The surface this nanobody covers on small ribosomal subunit protein eS24, from the TACK group, consists of an exposed strand edge, a neighboring helix and the loop that follows it.

Target sequence: MMLMQYQVKVLRDVENKVLNRRELILRIHHANTRTPTRAEVRELASSMFSAPQNLIVVRSLKTITGTNVTEAHVHIYRDEKTLEEVEPKHVKIRNFGKREEEKEEGKRAEKKGRK

Starting binder: QWQLVESGGGLVQAGGSLRLSCTASGFDSNIFMRGWYRQTAGNEREWVAFISKYGFTYYADSVKGRFTISRDNAKNTVYLQMNSLKPEDTAVYYCAARLSSRNATSWGQGTPVTVSS

Predicted starting complex, target first:
């Protein structure tokens, strides 16, 4: 029997109209289980807020020392273009891997250098 | 193309129990994610519980220790066992699923649950 279960509370849920994204703070209690990964938090947020995972970014994931509590800052975008323009590169890499970000920047640098 | 069919709702006294079922037909047990939501009149749909494809379960704080989500992959069915029901649990309960990380959420029709004082 798997004992991996988590209790989740939404501490903050704000629409950021300047950046066109939804900003969330989730509190995740993980007694008797390990800290969730960024991928698992994206899966959870996708379920909670009915959003595709490719539009969800975990900005930070911090476990409170000496507790079984993790706080996650999560951004949900309306489209991939806004996500790509707004989220810092290092955050996108931590969430989706650096190969896609390196391809995009390499294409732009190559165009500039050749012209 | 697959469908979600919910069942198990009804009228129950406070302190009682109900077991909701959600069966997906036309697809195997690899459905990417499955969850339960509820909605009361005049409010937005509220997430209740989620089970990942690996069997990890997640619960809203409001149902902590009272609700248990589980699945039977052979029947392609997800369950929500609701114990110690309270009047504030009164809502229409919806099952939701996604086939992949990029697919839109598919919803069941909803099954009403009424918890009387």
């Amino acid at each position: 029997m798997m004992l991996m279960q988590y209790q989740v509370k939404v501490l903050r849920d704000v629409e950021n109209k300047v950046l066109n994204r939804r900003e969330l703070i989730l509190r995740i209690h993980h007694a008797n289980t390990r800290t969730p990964t960024r991928a698992e938090v994206r899966e959870l947020a996708s379920s909670m807020f009915s959003a595709p995972q490719n539009l969800i970014v975990v900005r930070s994931l911090k476990t409170i020392t000496g507790t079984n509590v993790t706080e996650a800052h999560v951004h949900i975008y309306r489209d991939e273009k806004t996500l790509e323009e707004v989220e810092p590169k290092h955050v996108k890499i931590r969430n989706f891997g650096k190969r896609e970000e390196e391809k995009e920047e390499g294409k732009r640098a190559e165009k500039k250098g050749r012209k | 193309q697959w469908q979600l069919v919910e069942s198990g709702g009804g009228l129950v006294q406070a302190g009682g129990s109900l077991r909701l079922s959600c069966t997906a037909s036309g697809f195997d047990s690899n459905i990417f994610m499955r969850g339960w939501y509820r909605q009361t009149a005049g409010n937005e749909r509220e997430w209740v519980a989620f089970i990942s494809k690996y069997g990890f379960t997640y619960y809203a704080d409001s149902v902590k220790g009272r609700f248990t989500i589980s699945r039977d992959n052979a029947k392609n069915t997800v369950y929500l066992q609701m114990n110690s029901l309270k009047p504030e649990d009164t809502a229409v309960y919806y099952c939701a699923a996604r086939l992949s990380s990029r697919n839109a959420t598919s919803w069941g029709q909803g099954t009403p649950v009424t918890v009387s004082s």

Numbering is sequential along each chain, with no antibody scheme applied. The binder's CDR2 pairs with the target strand from M4 to V8, its W47 and F50 rest on the helix, and its CDR3 reaches the loop around target Q53. All structures and binding outcomes here come from computation, not measurement. Each round modifies the parent sequence, the best design so far.

Round 1 combines F50W, Y58I and Y59N. Binder F50 lies against target E43, L44 and S47, Y58 against Y6, V8 and L44, and Y59 pairs with the strand. Predicted binding is sharply down, and no reliable pose emerges. Disturbed aromatic packing is plausible, but no single change can be blamed.

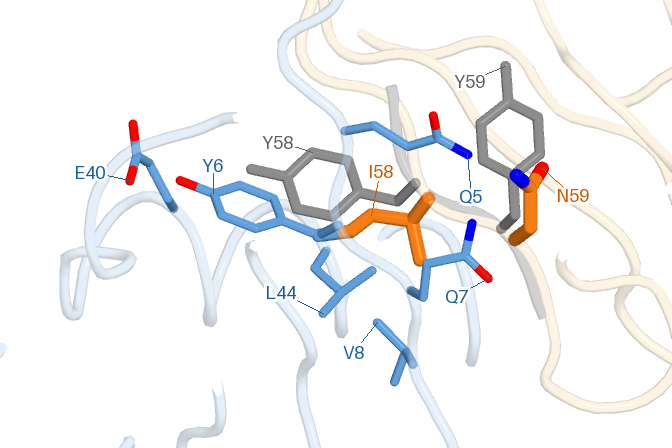
Y58I and Y59N near target Q5 to V8 and L44, with old side chains gray, new ones orange and target residues blue. These views use one predicted model apiece and draw its polar contacts as dashes; the text follows the consensus of the predictions, so the two can differ.

Round 2 makes S101M, at a serine that touches target Q53 and shares a backbone hydrogen bond with it. The mutation severely compromises predicted affinity. The binder cannot be placed with confidence, perhaps because methionine needs more room.

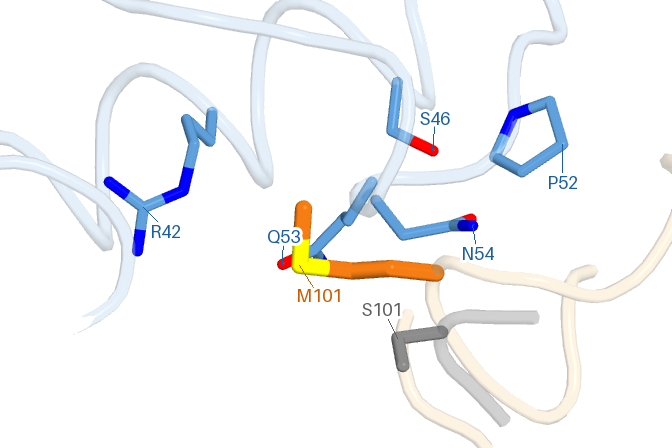
S101M overlaid on the parent pose, near target S46, P52 and Q53.

Round 3 tries R98K, where the arginine only grazes target S46 and S50 to P52. With lysine introduced, computed affinity falls steeply, and the pose becomes uncertain. Since the charge is retained, arginine's reach or hydrogen bonding may matter more than those faint contacts suggest.

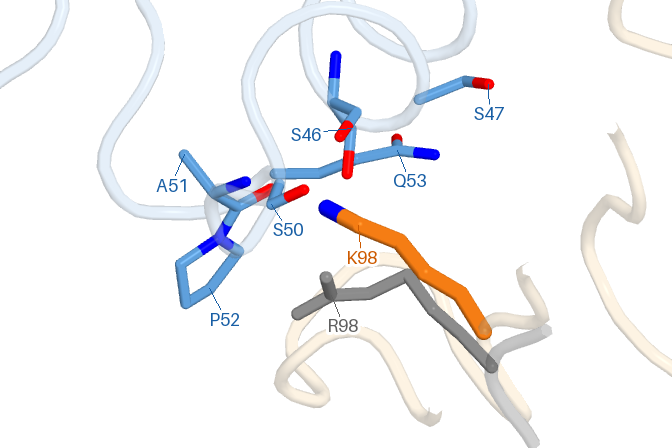
R98K overlaid on the parent pose, near target S46 and S50 to Q53.

Round 4 brings K53S, S100Y and T105P. Binder K53 brushes target E43, T105 brushes target S50, and S100 has no lasting contact. Modelled binding is far down, with no dependable pose. The contacts do not explain this, though proline might distort CDR3.

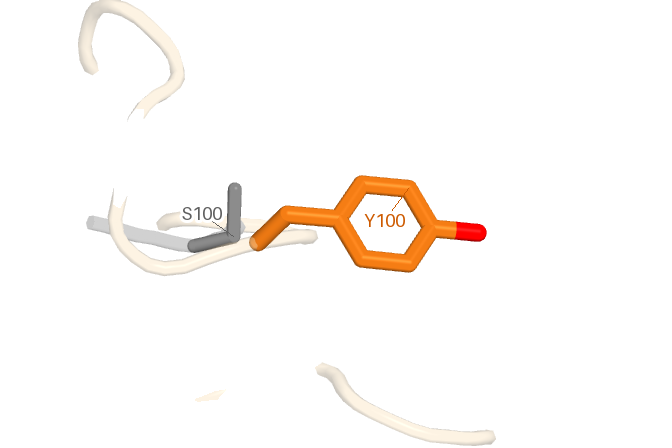
S100Y, with no target residue close enough to draw.

Round 5 joins Y54W, Y58P and R98K. Binder Y54 skims target M2 and R98 skims the loop, while Y58 presses on target Y6, V8 and L44. The mutations greatly compromise expected affinity and leave the pose unresolved. R98K could account for that alone, and proline probably disrupts the paired strand too.

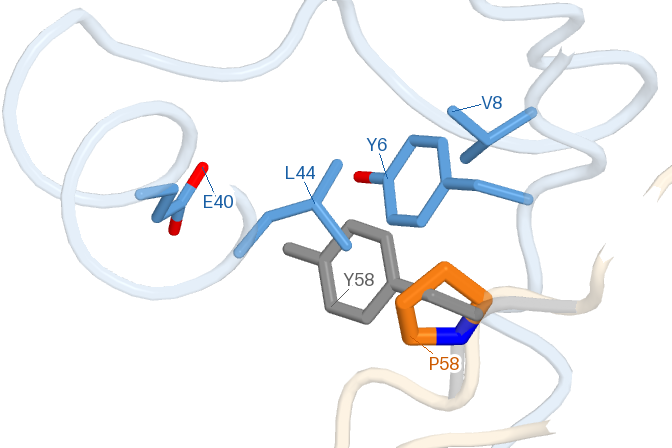
Y58P overlaid on the parent pose, near target Y6, V8 and L44.

Round 6 pairs S52Y with G55K. The serine lightly touches target E43, and the glycine M2 and M4. With both introduced, predicted affinity falls a long way. No pose is trustworthy, and crowding by tyrosine is one possible cause.

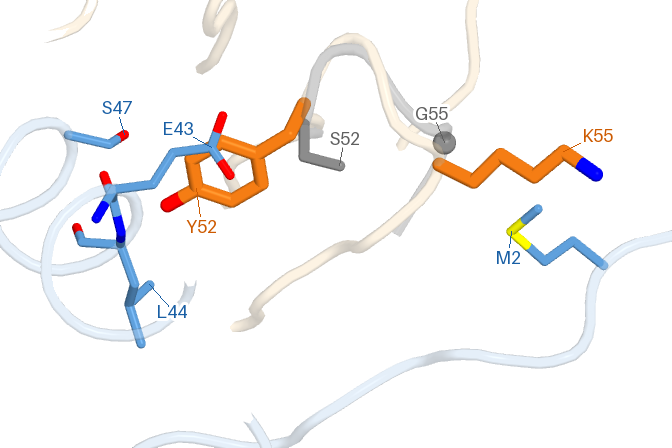
S52Y and G55K overlaid on the parent pose, near target M2 and E43.

Round 7 makes F56I, replacing a ring that contacts target M2, M4 and E40. Predicted binding is strongly up, and this variant becomes the parent sequence. Isoleucine settles against target M4 and Y6. Its compact, beta-branched side chain likely suits both this hydrophobic patch and the adjacent strand pairing.

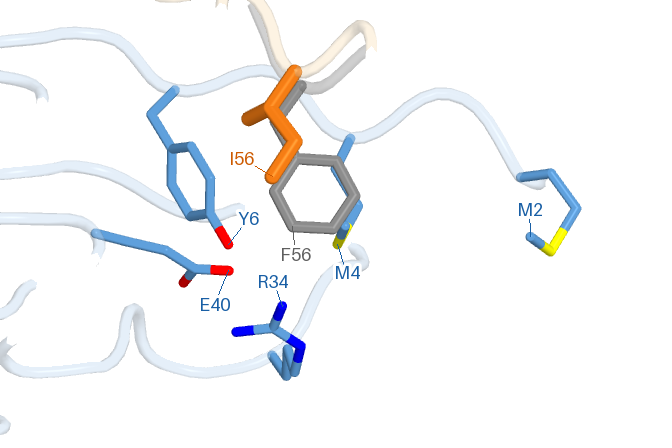
F56I beside target M2, M4, Y6 and E40.

Round 8 tries I56Y at that same contact with target M4 and Y6. The mutation compromises modelled affinity. Tyrosine keeps M4 and hydrogen bonds to target R34, but gives up Y6, while binder Y59 and D61 lose their packing on target Q7 and K9. A ring seems to fit here less well than isoleucine.

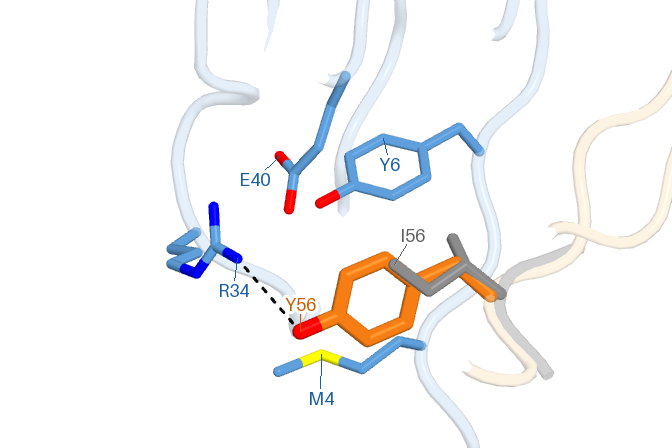
I56Y beside target M4, Y6 and R34.

Round 9 combines Y59H, R98I and S100T. Binder Y59 follows the strand, touching target Q5 and Q7, R98 now hydrogen bonds to target S46 and the A51 backbone, and S100 has no regular partner. Computed affinity falls sharply, with no reliable pose. Isoleucine cannot make arginine's side-chain bonds, which may contribute.

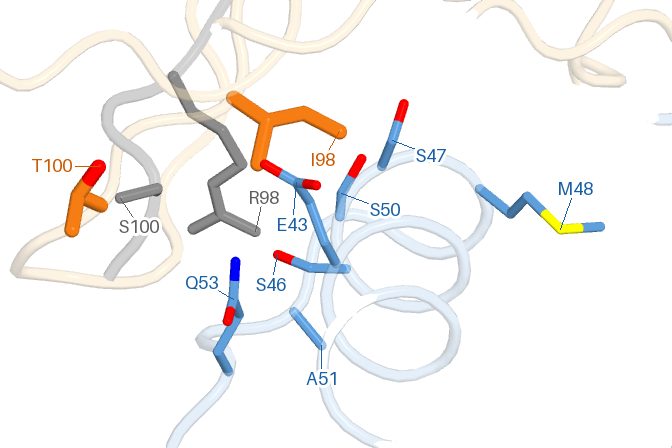
R98I and S100T overlaid on the parent pose, near target S46, S50 and A51.

Round 10 makes M33Y, where methionine leans on target E43. Predicted binding is essentially flat, so the parent sequence stays. Tyrosine retains E43 and adds a hydrogen bond to target Q53, and binder T57 gains one to the target's M4 backbone. Such bonds may only repay the cost of displacing water.

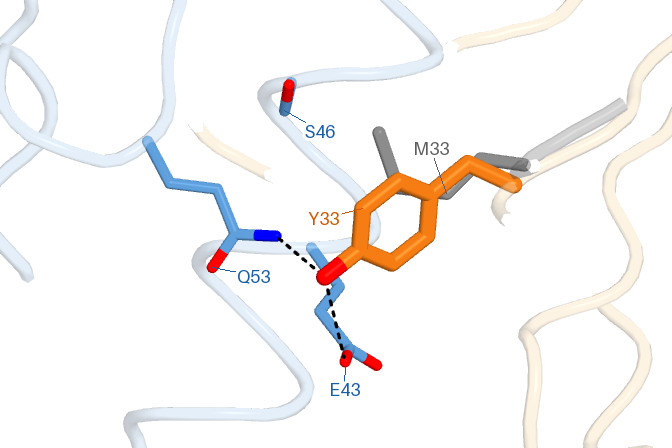
M33Y beside target E43, S46 and Q53.

Round 11 tests R98Y, removing the arginine bonded to target S46 and A51. The mutation heavily compromises expected affinity, and the binder finds no clear placement. A rigid ring probably cannot reproduce the bonds of a flexible side chain with several donors.

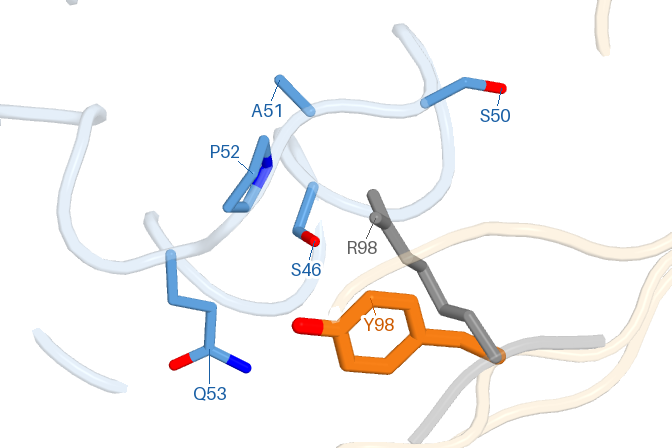
R98Y overlaid on the parent pose, near target S46, A51 and P52.

Round 12 makes S52N, at the serine that just reaches target E43. With asparagine introduced, predicted affinity falls markedly. It packs against E43 and hydrogen bonds to it, but the pose shifts, and binder W47, F50 and Y58 lose target L44, E43 and V8, respectively. The local gain apparently costs aromatic packing across the interface.

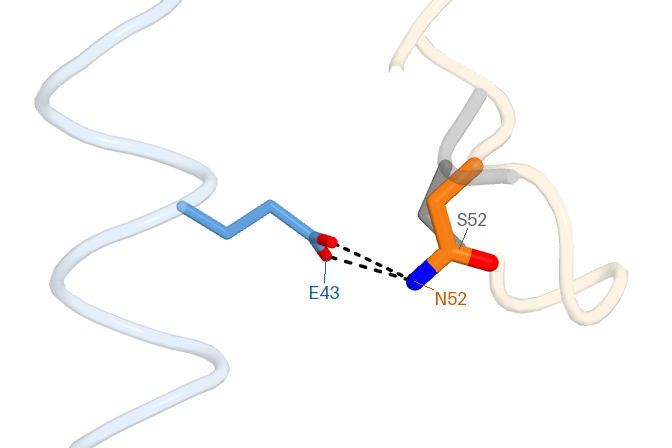
S52N beside target E43.

Round 13 pairs R34I with I56F. The binder's R34 has no stable target contact, while I56 rests on target M4 and Y6. Modelled binding is far down, and the pose is uncertain. Undoing round 7 may be reason enough, so the effect of R34I is unknown.

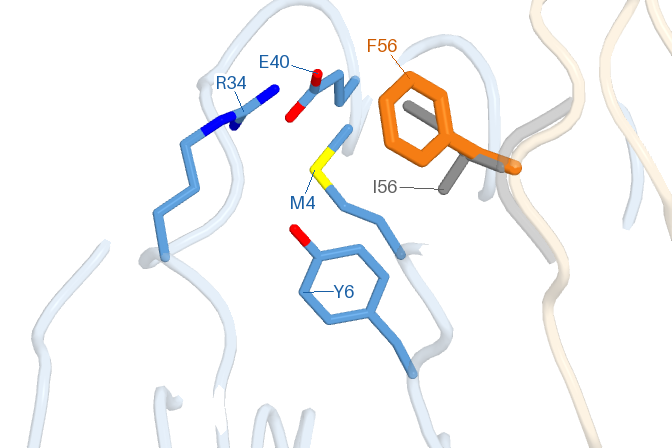
I56F overlaid on the parent pose, near target M4, Y6 and E40.

Round 14 brings Y58F, Y59E and S101L. Binder Y58 covers target Y6, V8 and L44, while Y59 and S101 make backbone bonds to the target's strand and Q53, respectively. The mutations severely compromise computed affinity, leaving no convincing pose. Bulk at 101 may hurt, as in round 2, and so may a charge replacing the ring at 59.

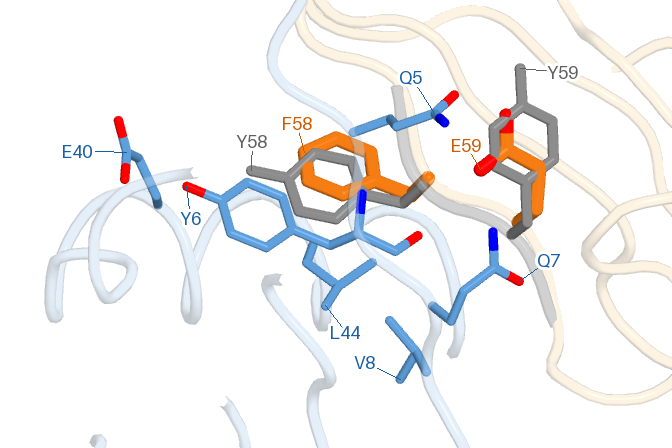
Y58F and Y59E overlaid on the parent pose, near target Q5 to V8 and L44.

Round 15 combines M33F and G55F. The methionine contacts target E43, and the glycine grazes M4. With both introduced, predicted affinity rises, giving a new parent sequence. F33 has no persistent contact and F55 still only grazes M4, but binder R34 now hydrogen bonds to target S46 and S47. The benefit may be indirect and cannot be assigned to either change.

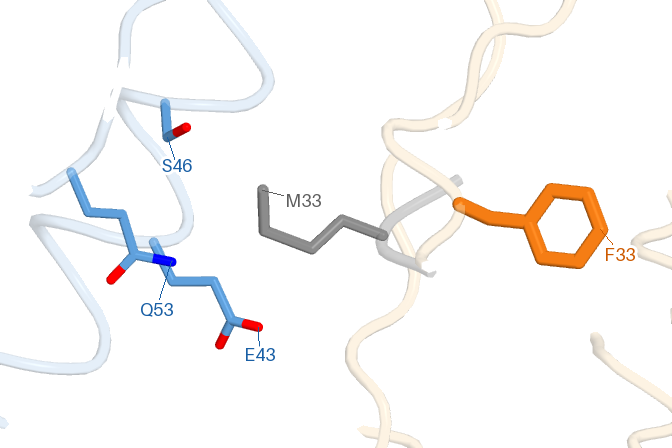
M33F near target E43, S46 and Q53.

Round 16 tries F50Q, K53Q and Y58F. Binder F50 covers target E43, L44 and S47, Y58 bridges strand and helix, and K53 has no steady partner. Expected binding is far down. F58 keeps the tyrosine's contacts, but Q50 loses E43, retaining L44 and hydrogen bonding to S47. Binder F33 picks up target S47, while binder R34 loses its bonds. Removing the ring at 50 is a likely, though unisolated, cause.

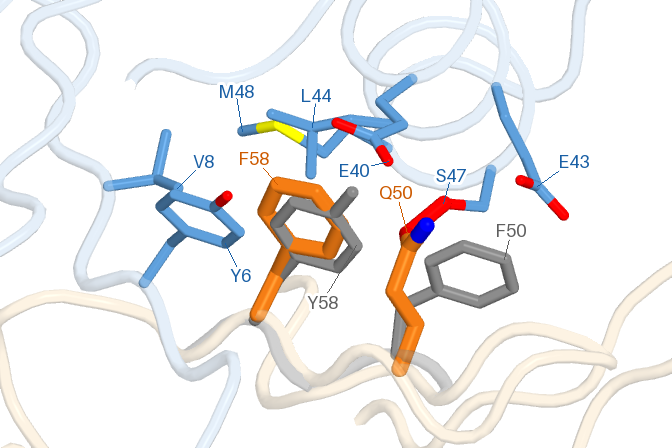
F50Q and Y58F near target Y6, V8, E43, L44 and S47.

Round 17 makes F33M, Y54N and R102G, at three binder residues that currently lack lasting target contacts. The mutations boost predicted affinity and are carried forward. M33 regains target E43, and neighboring binder F32 now lies against target E43, S46 and Q53, although binder R34's bonds disappear. Positions 54 and 102 remain uninvolved, so the changes may act together by letting the loops resettle.

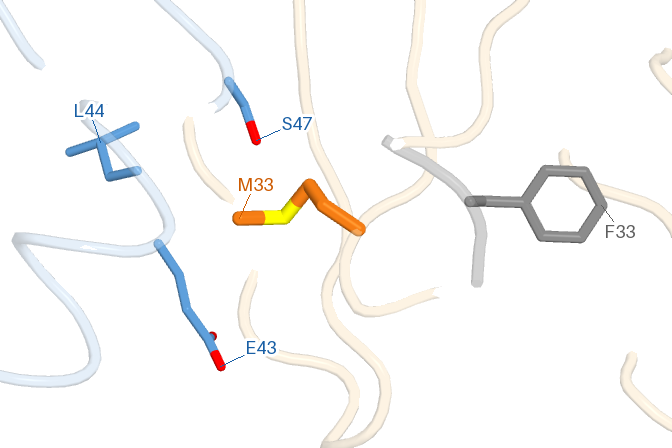
F33M, with the two binders superposed, near target E43, L44 and S47.

The best design overall comes from round 17. It differs from the start by Y54N, G55F, F56I and R102G, and is predicted to bind far better.

Final binder: QWQLVESGGGLVQAGGSLRLSCTASGFDSNIFMRGWYRQTAGNEREWVAFISKNFITYYADSVKGRFTISRDNAKNTVYLQMNSLKPEDTAVYYCAARLSSGNATSWGQGTPVTVSS

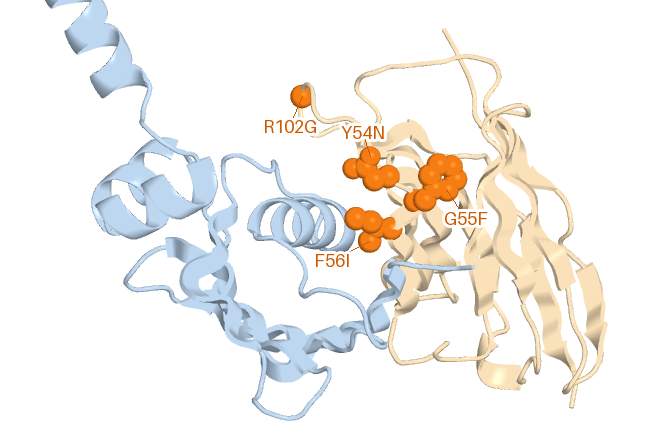
The whole final complex, with the target pale blue, the binder pale orange and side chains that differ from the start as orange spheres.

The predictions favor a binder that pairs its backbone with the target strand through T57, Y59 and D61, and sets a compact hydrophobic side chain at 56, here isoleucine, against target M4 and Y6. The best designs keep aromatic W47, F50 and Y58 over the patch formed by target Y6, V8, L44 and M48, although none of these was changed alone. At the helix end, the predictions favor arginine at binder 98, bonding to target S46 and A51, with binder F32, Y37 and N103 adding contacts nearby. Binder position 33 accepts methionine or an aromatic ring.

They disfavor rings at binder 56, any tested replacement of R98, even lysine, and larger side chains in place of S52 or S101. Above all, they argue against gaining a hydrogen bond at the expense of packing on this target's strand and helix.